The target is a 2,4'-dihydroxyacetophenone dioxygenase family protein from Streptomyces: MVPPEIAVAAMPDDDRVWVPQAPNVWFRPLMFNTVTGQWCNLLKVTASGIVSRHRHPGVVFGYVVKGKWHYYEHDWVAEAGHFVYEPPGEIHTLAVPPDCDEMITFFNINGAMAYVDENGVQTGYEDTFTKIDMCRAHYEKVGLGGGYVDQFIR

The starting design is a 90-residue minibinder: MAERLNIDPEASEEEKEEKAEEILEELREYLEENADDPELSPYVGSDEKVAEFAQAEVNEILEDDDVSEEEKKGARTALFYAAMKAYKNR

Predicted complex (target, then binder):
């Protein structure tokens, strides 16, 4: 049985699709692969938003749709039109530079997110399944219905 | 806290980095002096906890409609460089 394809407007004119992740950080799901644990989303980060220090056990691919962002641990800046490859196991913290009001980046995440403290000790954990649960709760709350996420589950 | 969390966006990179270190030192001392306050005690310790405090304070500054856009830009700059300094010190 081949799972059905997905072709959707990634950023529809309905702000309810954006799921809060942290202060000034949202994600918009595009696909959850429950067989492999991979997922795809857009990430939106606005001024002062930070994706706290974390590690991915798998590879991450990114493509910047709008704006720019930076990992505190690295000297490069990713900006609109850039492709980003993140090898597994690196620890990084994502933030938006002060001259950018909003960034949007497509990420293909091939493993979990393990939040870590300054000593590298795990303090939090997210994966495809916790992200699905976040989506269900949010979409029920905002009136799209908890089942709205089911269209992205594979 | 807006007075303390302010870096001139037009300053040189070296000046911003020096100011960021000053901000971290001032915030660290402030948090240590007030370590008995349950709202502040979670931020006492490492520079990264200090940066988390700065993030929370800048979020409040950015949400305050009475703060000018110039002051908000200074606060965004302060957070970025102070947090970057705190995380790179590892």

The site is made of target loops. The binder's third helix lies against the target's Tyr72 and the stretch from Val96 to Asp101, while its second helix reaches the target's Asn24, Ala47, Ser48, Ile50 and Arg53. All structures and binding effects described here are computed predictions, with no experimental measurement behind them. Each variant is compared with the current lead, initially the starting design.

## Variant 1: A83E

The binder's Ala83, in helix 3, packs against the target's Tyr72. With glutamate there, predicted binding is weaker. The model finds no reliable pose, so there are no new contacts to interpret, but a larger, charged side chain may fit poorly against the ring.

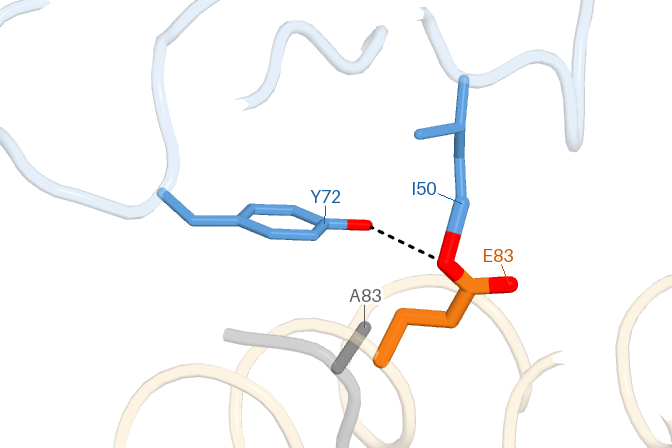
A83E near the target's Ile50 and Tyr72, with the old side chain gray, the new one orange and target residues blue. Each close-up shows one of several predicted models, with close polar atoms joined by dashes; the text counts only contacts that most of the models share.

## Variant 2: K49N

Lys49, in the binder's second helix, only grazes the target's Glu118. Asparagine leaves predicted binding essentially unchanged and is not kept. It makes no lasting target contact, which suggests that the lysine contributes little.

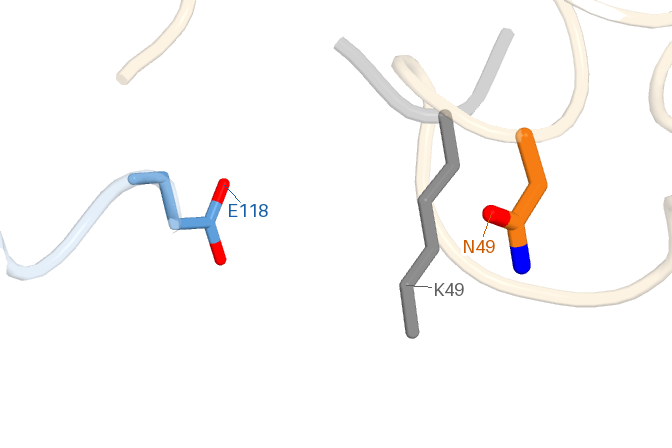
K49N with the target's Glu118.

## Variant 3: F80Y and M84E

Both changes fall in helix 3. The binder's Phe80 packs against the target's His70, Tyr72, Val96, Pro97 and Pro98, and Met84 rests on Tyr72. Together they improve predicted binding, and this variant becomes the current lead.

Tyr80 keeps an aromatic ring in the patch, hydrogen-bonds to the target's His70 and reaches Ala95, while its backbone bonds to Tyr72. Glu84 still packs on Tyr72. The new hydrogen bonds are a plausible explanation, but neither change is tested alone.

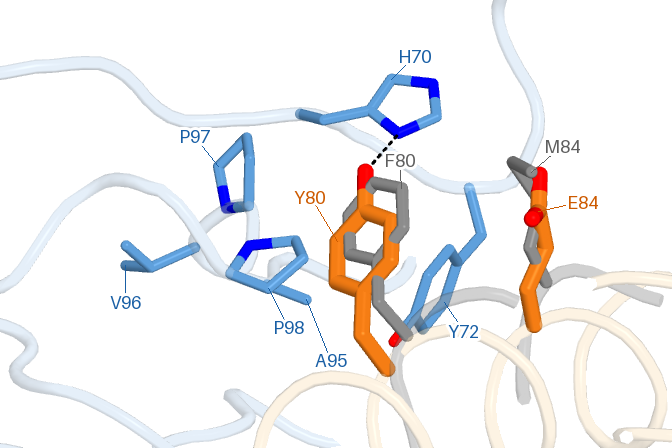
F80Y and M84E with the target's His70, Tyr72 and Ala95 to Pro98.

## Variant 4: A86L

Ala86, in the binder's third helix, has only marginal contact with the target's Arg53. The leucine variant ranks lower. Leu86 finds no stable partner, and the backbone hydrogen bonds from binder Tyr80 and Tyr87 disappear, although other contacts form. Extra bulk may shift how the helix sits.

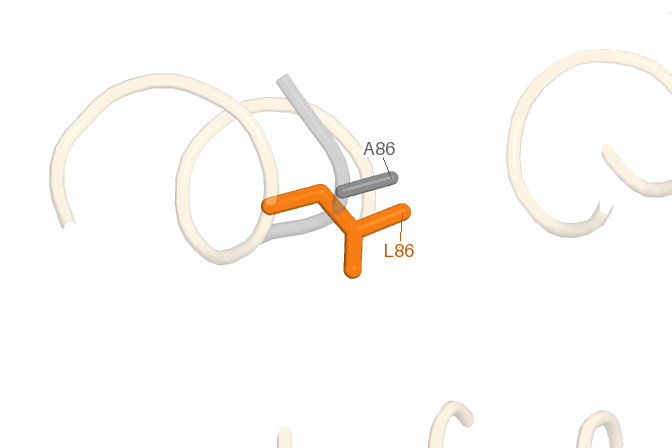
A86L, with no target residue close enough to be drawn.

## Variant 5: K88L

The binder's Lys88, in the loop after helix 3, lies against the target's Tyr72. Leucine makes the design a better predicted binder and is carried forward. It packs against both Tyr72 and Glu73 of the target, probably offering the ring a better nonpolar surface than a flexible, charged lysine does.

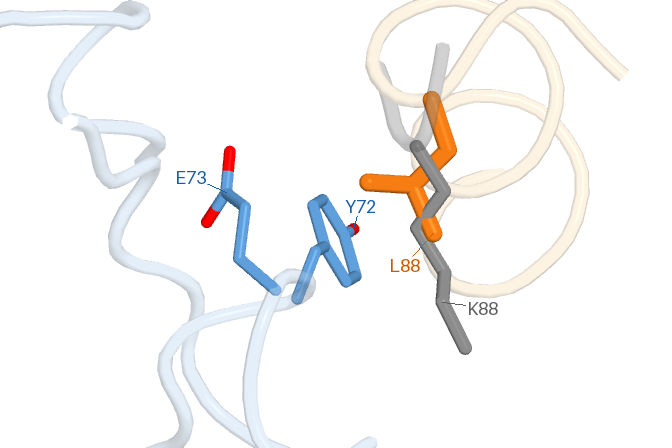
K88L with the target's Tyr72 and Glu73.

## Variant 6: A83V

Valine replaces the binder's Ala83, which sits against the target's Tyr72. Predicted binding is reduced. Val83 touches the target's Ile50 as well as Tyr72, but binder Tyr87 loses its packing on those same residues. Even a modest, nonpolar enlargement seems to crowd this neighbor.

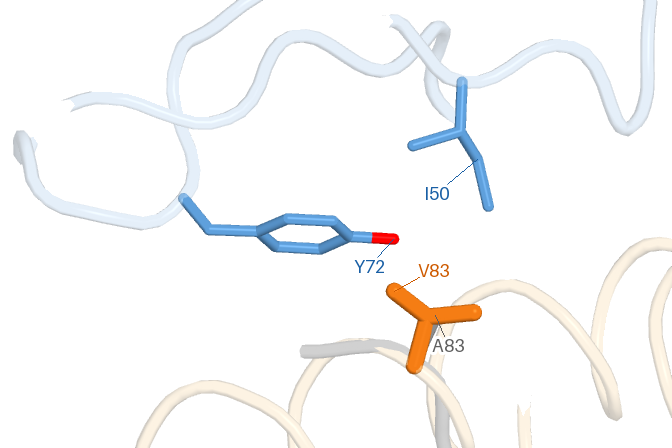
A83V with the target's Ile50 and Tyr72.

## Variant 7: N59R

Asn59, in the binder's second helix, hydrogen-bonds to the target's Asn24 and Ser48. With arginine, the design is less likely to bind, by the model. Arg59 merely packs on Asn24, and binder Gln55 shifts, exchanging its hydrogen bond to the target's Ser48 backbone for one to Ile50. The long side chain apparently disturbs a polar network that suits a short amide.

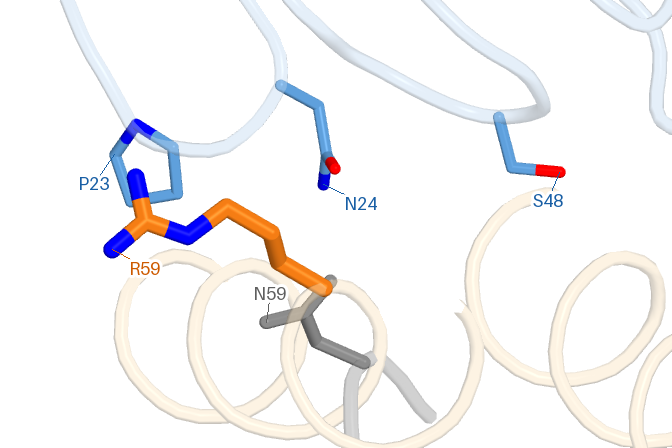
N59R with the target's Pro23, Asn24 and Ser48.

## Variant 8: Y80I

The binder's Tyr80 hydrogen-bonds to the target's His70 and Tyr72 and packs along Ala95 to Pro98. Isoleucine makes predicted binding far weaker, and the model can no longer place the binder with confidence. A short, branched side chain presumably cannot cover the surface that an aromatic ring does.

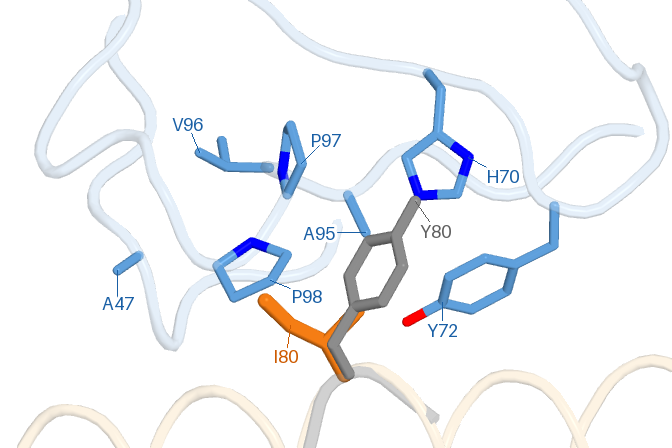
Y80I with the target's Ala47, His70, Tyr72 and Ala95 to Pro98.

## Variant 9: L62I

Leu62, in the binder's second helix, packs on the target's Ala47. Its isomer isoleucine gives a poorer predicted binder. Ile62 has no persistent target contact, and binder Asn59 loses its hydrogen bond to the target's Ser48. Branching nearer the backbone may shorten its reach or alter local packing.

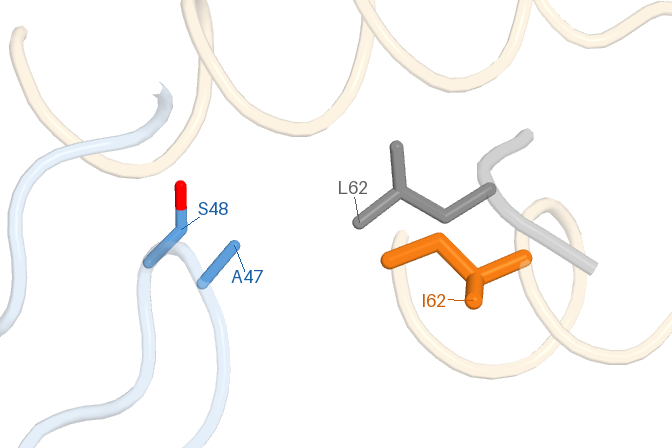
L62I with the target's Ala47 and Ser48.

## Variant 10: Y87R

At the end of helix 3, the binder's Tyr87 packs against the target's Ile50, Ser52, Arg53, Tyr72 and Thr93, and its backbone hydrogen-bonds to Arg53. The arginine variant ranks far lower. Arg87 retains only Tyr72 and Thr93. Losing the broad ring probably matters, and a positive charge near the target's Arg53 may add to the cost.

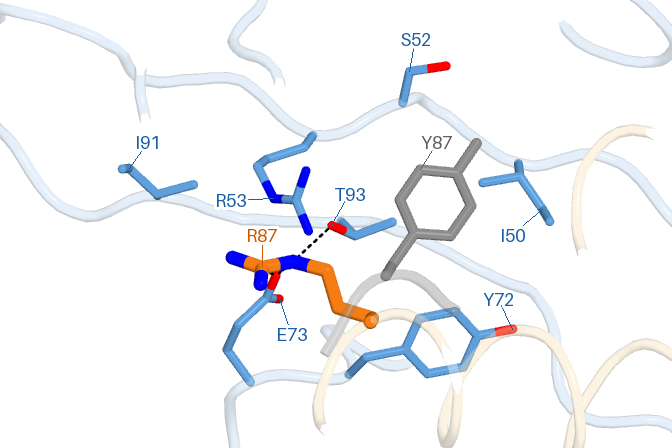
Y87R with target residues including Ile50, Ser52, Arg53, Tyr72 and Thr93.

## Variant 11: L79F

The binder's Leu79, in helix 3, rests on the target's Ser48. Predicted binding is stronger with phenylalanine, and this becomes the current lead. The ring keeps Ser48 and extends to the target's Ile50, while binder Gln55 gains packing on Pro23 and Tyr80 on His70. The added nonpolar contact seems to outweigh the loss of binder Asn59's bond to Ser48, Leu62's contact with Ala47 and Tyr87's with Tyr72.

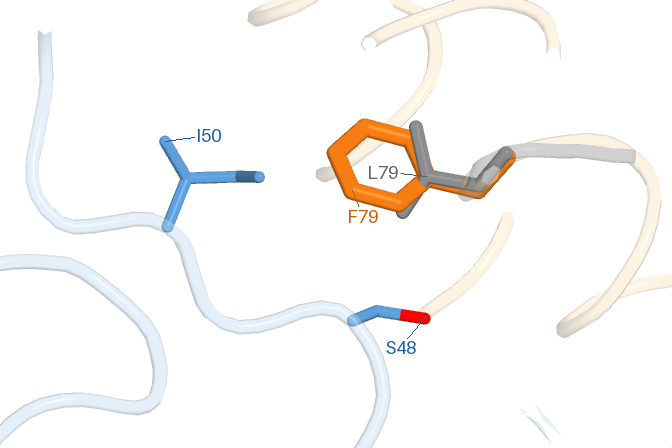
L79F with the target's Ser48 and Ile50.

## Variant 12: N89Q

Asn89, in the binder's terminal loop, just brushes the target's Glu118. With glutamine the design ranks about the same, so asparagine stays. The longer side chain does pack on Glu118, but this peripheral contact appears to be worth little.

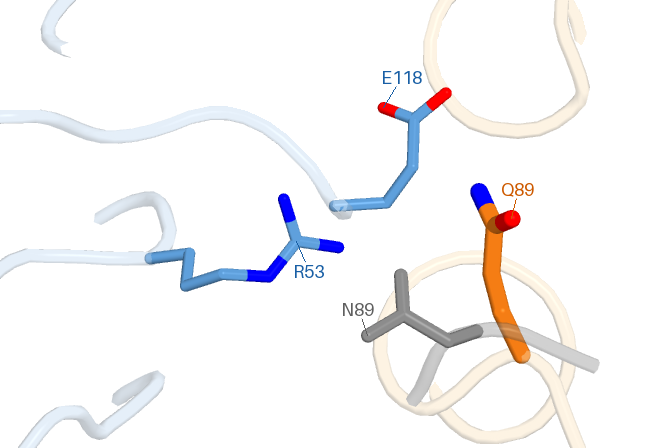
N89Q with the target's Arg53 and Glu118.

## Variant 13: K19L

The binder's Lys19, in helix 1, makes no regular contact with the target. Predicted binding is about the same with leucine, and the change is dropped. Leu19 also stays clear of the target, which likely explains the indifference.

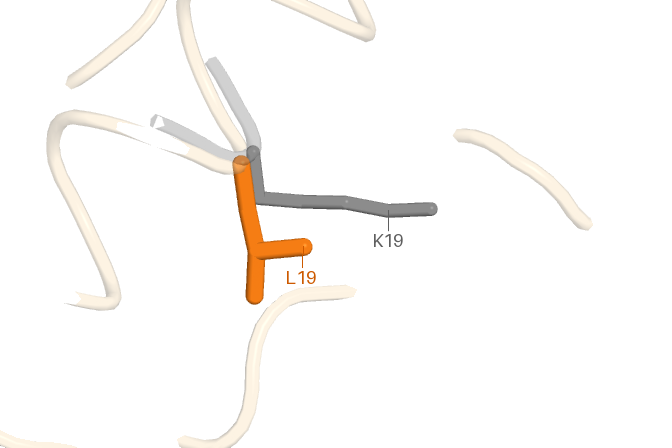
K19L, with no target residue close enough to be drawn.

## Variant 14: A83F

Phenylalanine takes the place of the binder's Ala83, beside the target's Tyr72. The result is weaker predicted binding. Phe83 packs on the target's Ile50 and Tyr72, but binder Tyr87 gives up Ile50 and Ser52. Charged, branched and aromatic replacements have all ranked below alanine, suggesting that space here is tight.

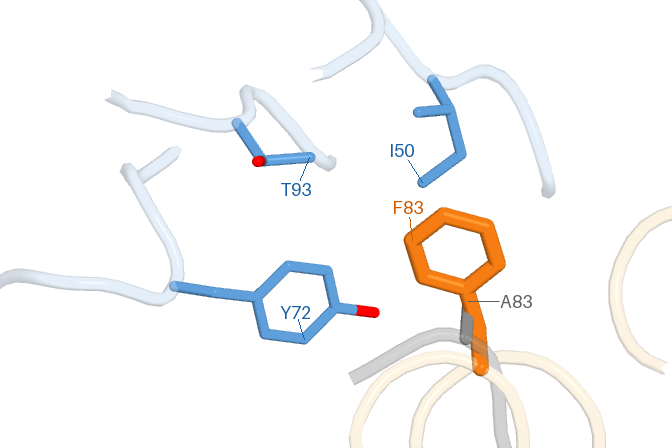
A83F with the target's Ile50, Tyr72 and Thr93.

## Variant 15: Q55E

Gln55, in the binder's second helix, packs on the target's Pro23 and hydrogen-bonds to the backbone of Ser48. Glutamate sharply reduces predicted binding. Glu55 only skims the target's Pro23 and Ser48 to Ile50. Although similar in shape, it lacks the amide's hydrogen-bond donor, so it probably cannot satisfy a backbone carbonyl and may be repelled by it.

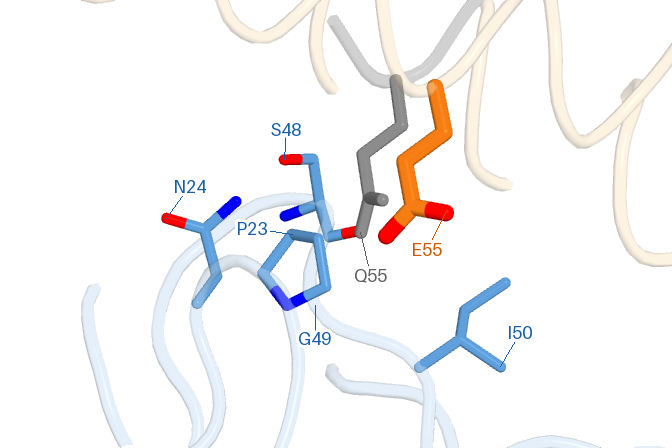
Q55E with the target's Pro23, Asn24 and Ser48 to Ile50.

## Variant 16: Y80L

Leucine replaces the binder's Tyr80, which spans the target's His70, Tyr72 and Ala95 to Pro98. The design is much less likely to bind, by the model. Leu80 keeps its contacts with Tyr72 and Pro98 but loses His70 and Ala95 to Pro97. As with isoleucine, hydrophobicity without the ring's reach seems insufficient.

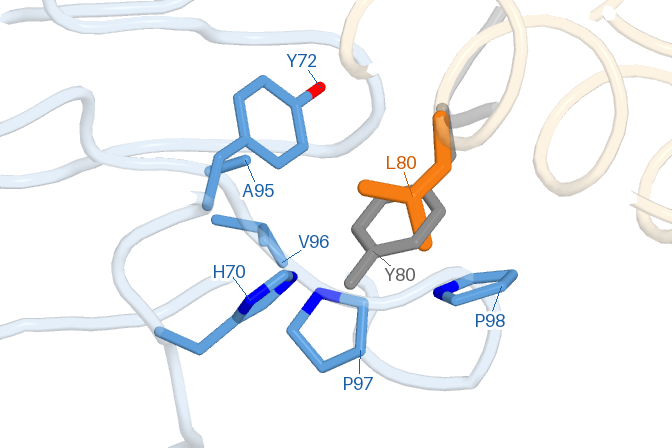
Y80L with the target's His70, Tyr72 and Ala95 to Pro98.

## Variant 17: A86Q

The binder's Ala86, at the fringe of the target's Arg53, becomes glutamine. This variant ranks lower. Gln86 still hardly meets Arg53, and binder Tyr87 gains a hydrogen bond to the target's Ser52, so the contacts do not explain the drop.

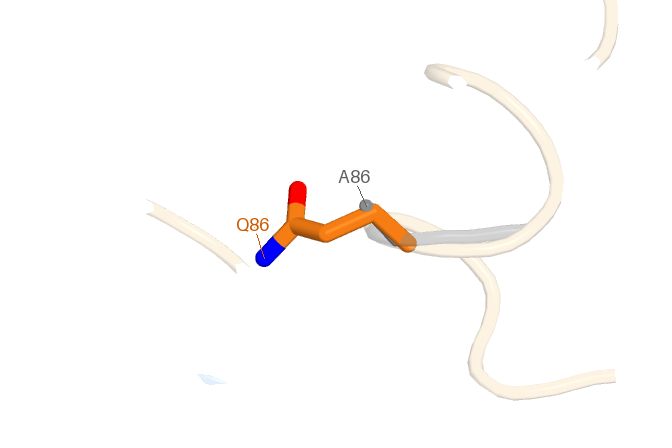
A86Q, with no target residue close enough to be drawn.

## The final design

The best design is variant 11, carrying L79F, F80Y, M84E and K88L: MAERLNIDPEASEEEKEEKAEEILEELREYLEENADDPELSPYVGSDEKVAEFAQAEVNEILEDDDVSEEEKKGARTAFYYAAEKAYLNR

Its predicted binding is far stronger than that of the starting design, and its interface is modelled with confidence.

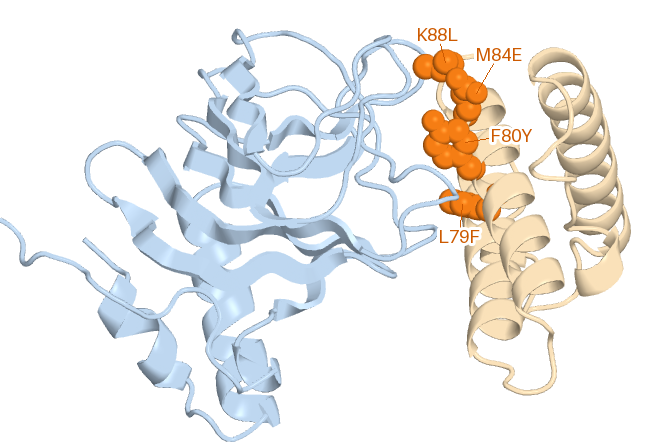
The final complex, with the target pale blue, the binder pale orange and side chains that differ from the start as orange spheres.

## What this target wants

The predictions favor aromatic side chains along the binder's third helix: Phe79 against the target's Ser48 and Ile50, Tyr80 between His70, Tyr72 and Ala95 to Pro98, and Tyr87 against Ile50, Ser52 and Thr93. Binder Leu88 adds nonpolar packing on the target's Tyr72. Glu84 lies there too, though its separate value is unknown.

Around this core, the model prefers amides at binder positions 55 and 59, bonding to the target's Ser48 backbone and Asn24, and leucine over isoleucine at 62. The binder's salt bridges, from Arg76 to the target's Asp101 and from Glu48 to its Arg53, remain but were not probed.

The predictions argue against enlarging binder Ala83 or Ala86, replacing the rings at 80 or 87 with nonaromatic side chains, or placing an acid at 55 or arginine at 59. The changes tried at binder positions 19, 49 and 89 make little predicted difference.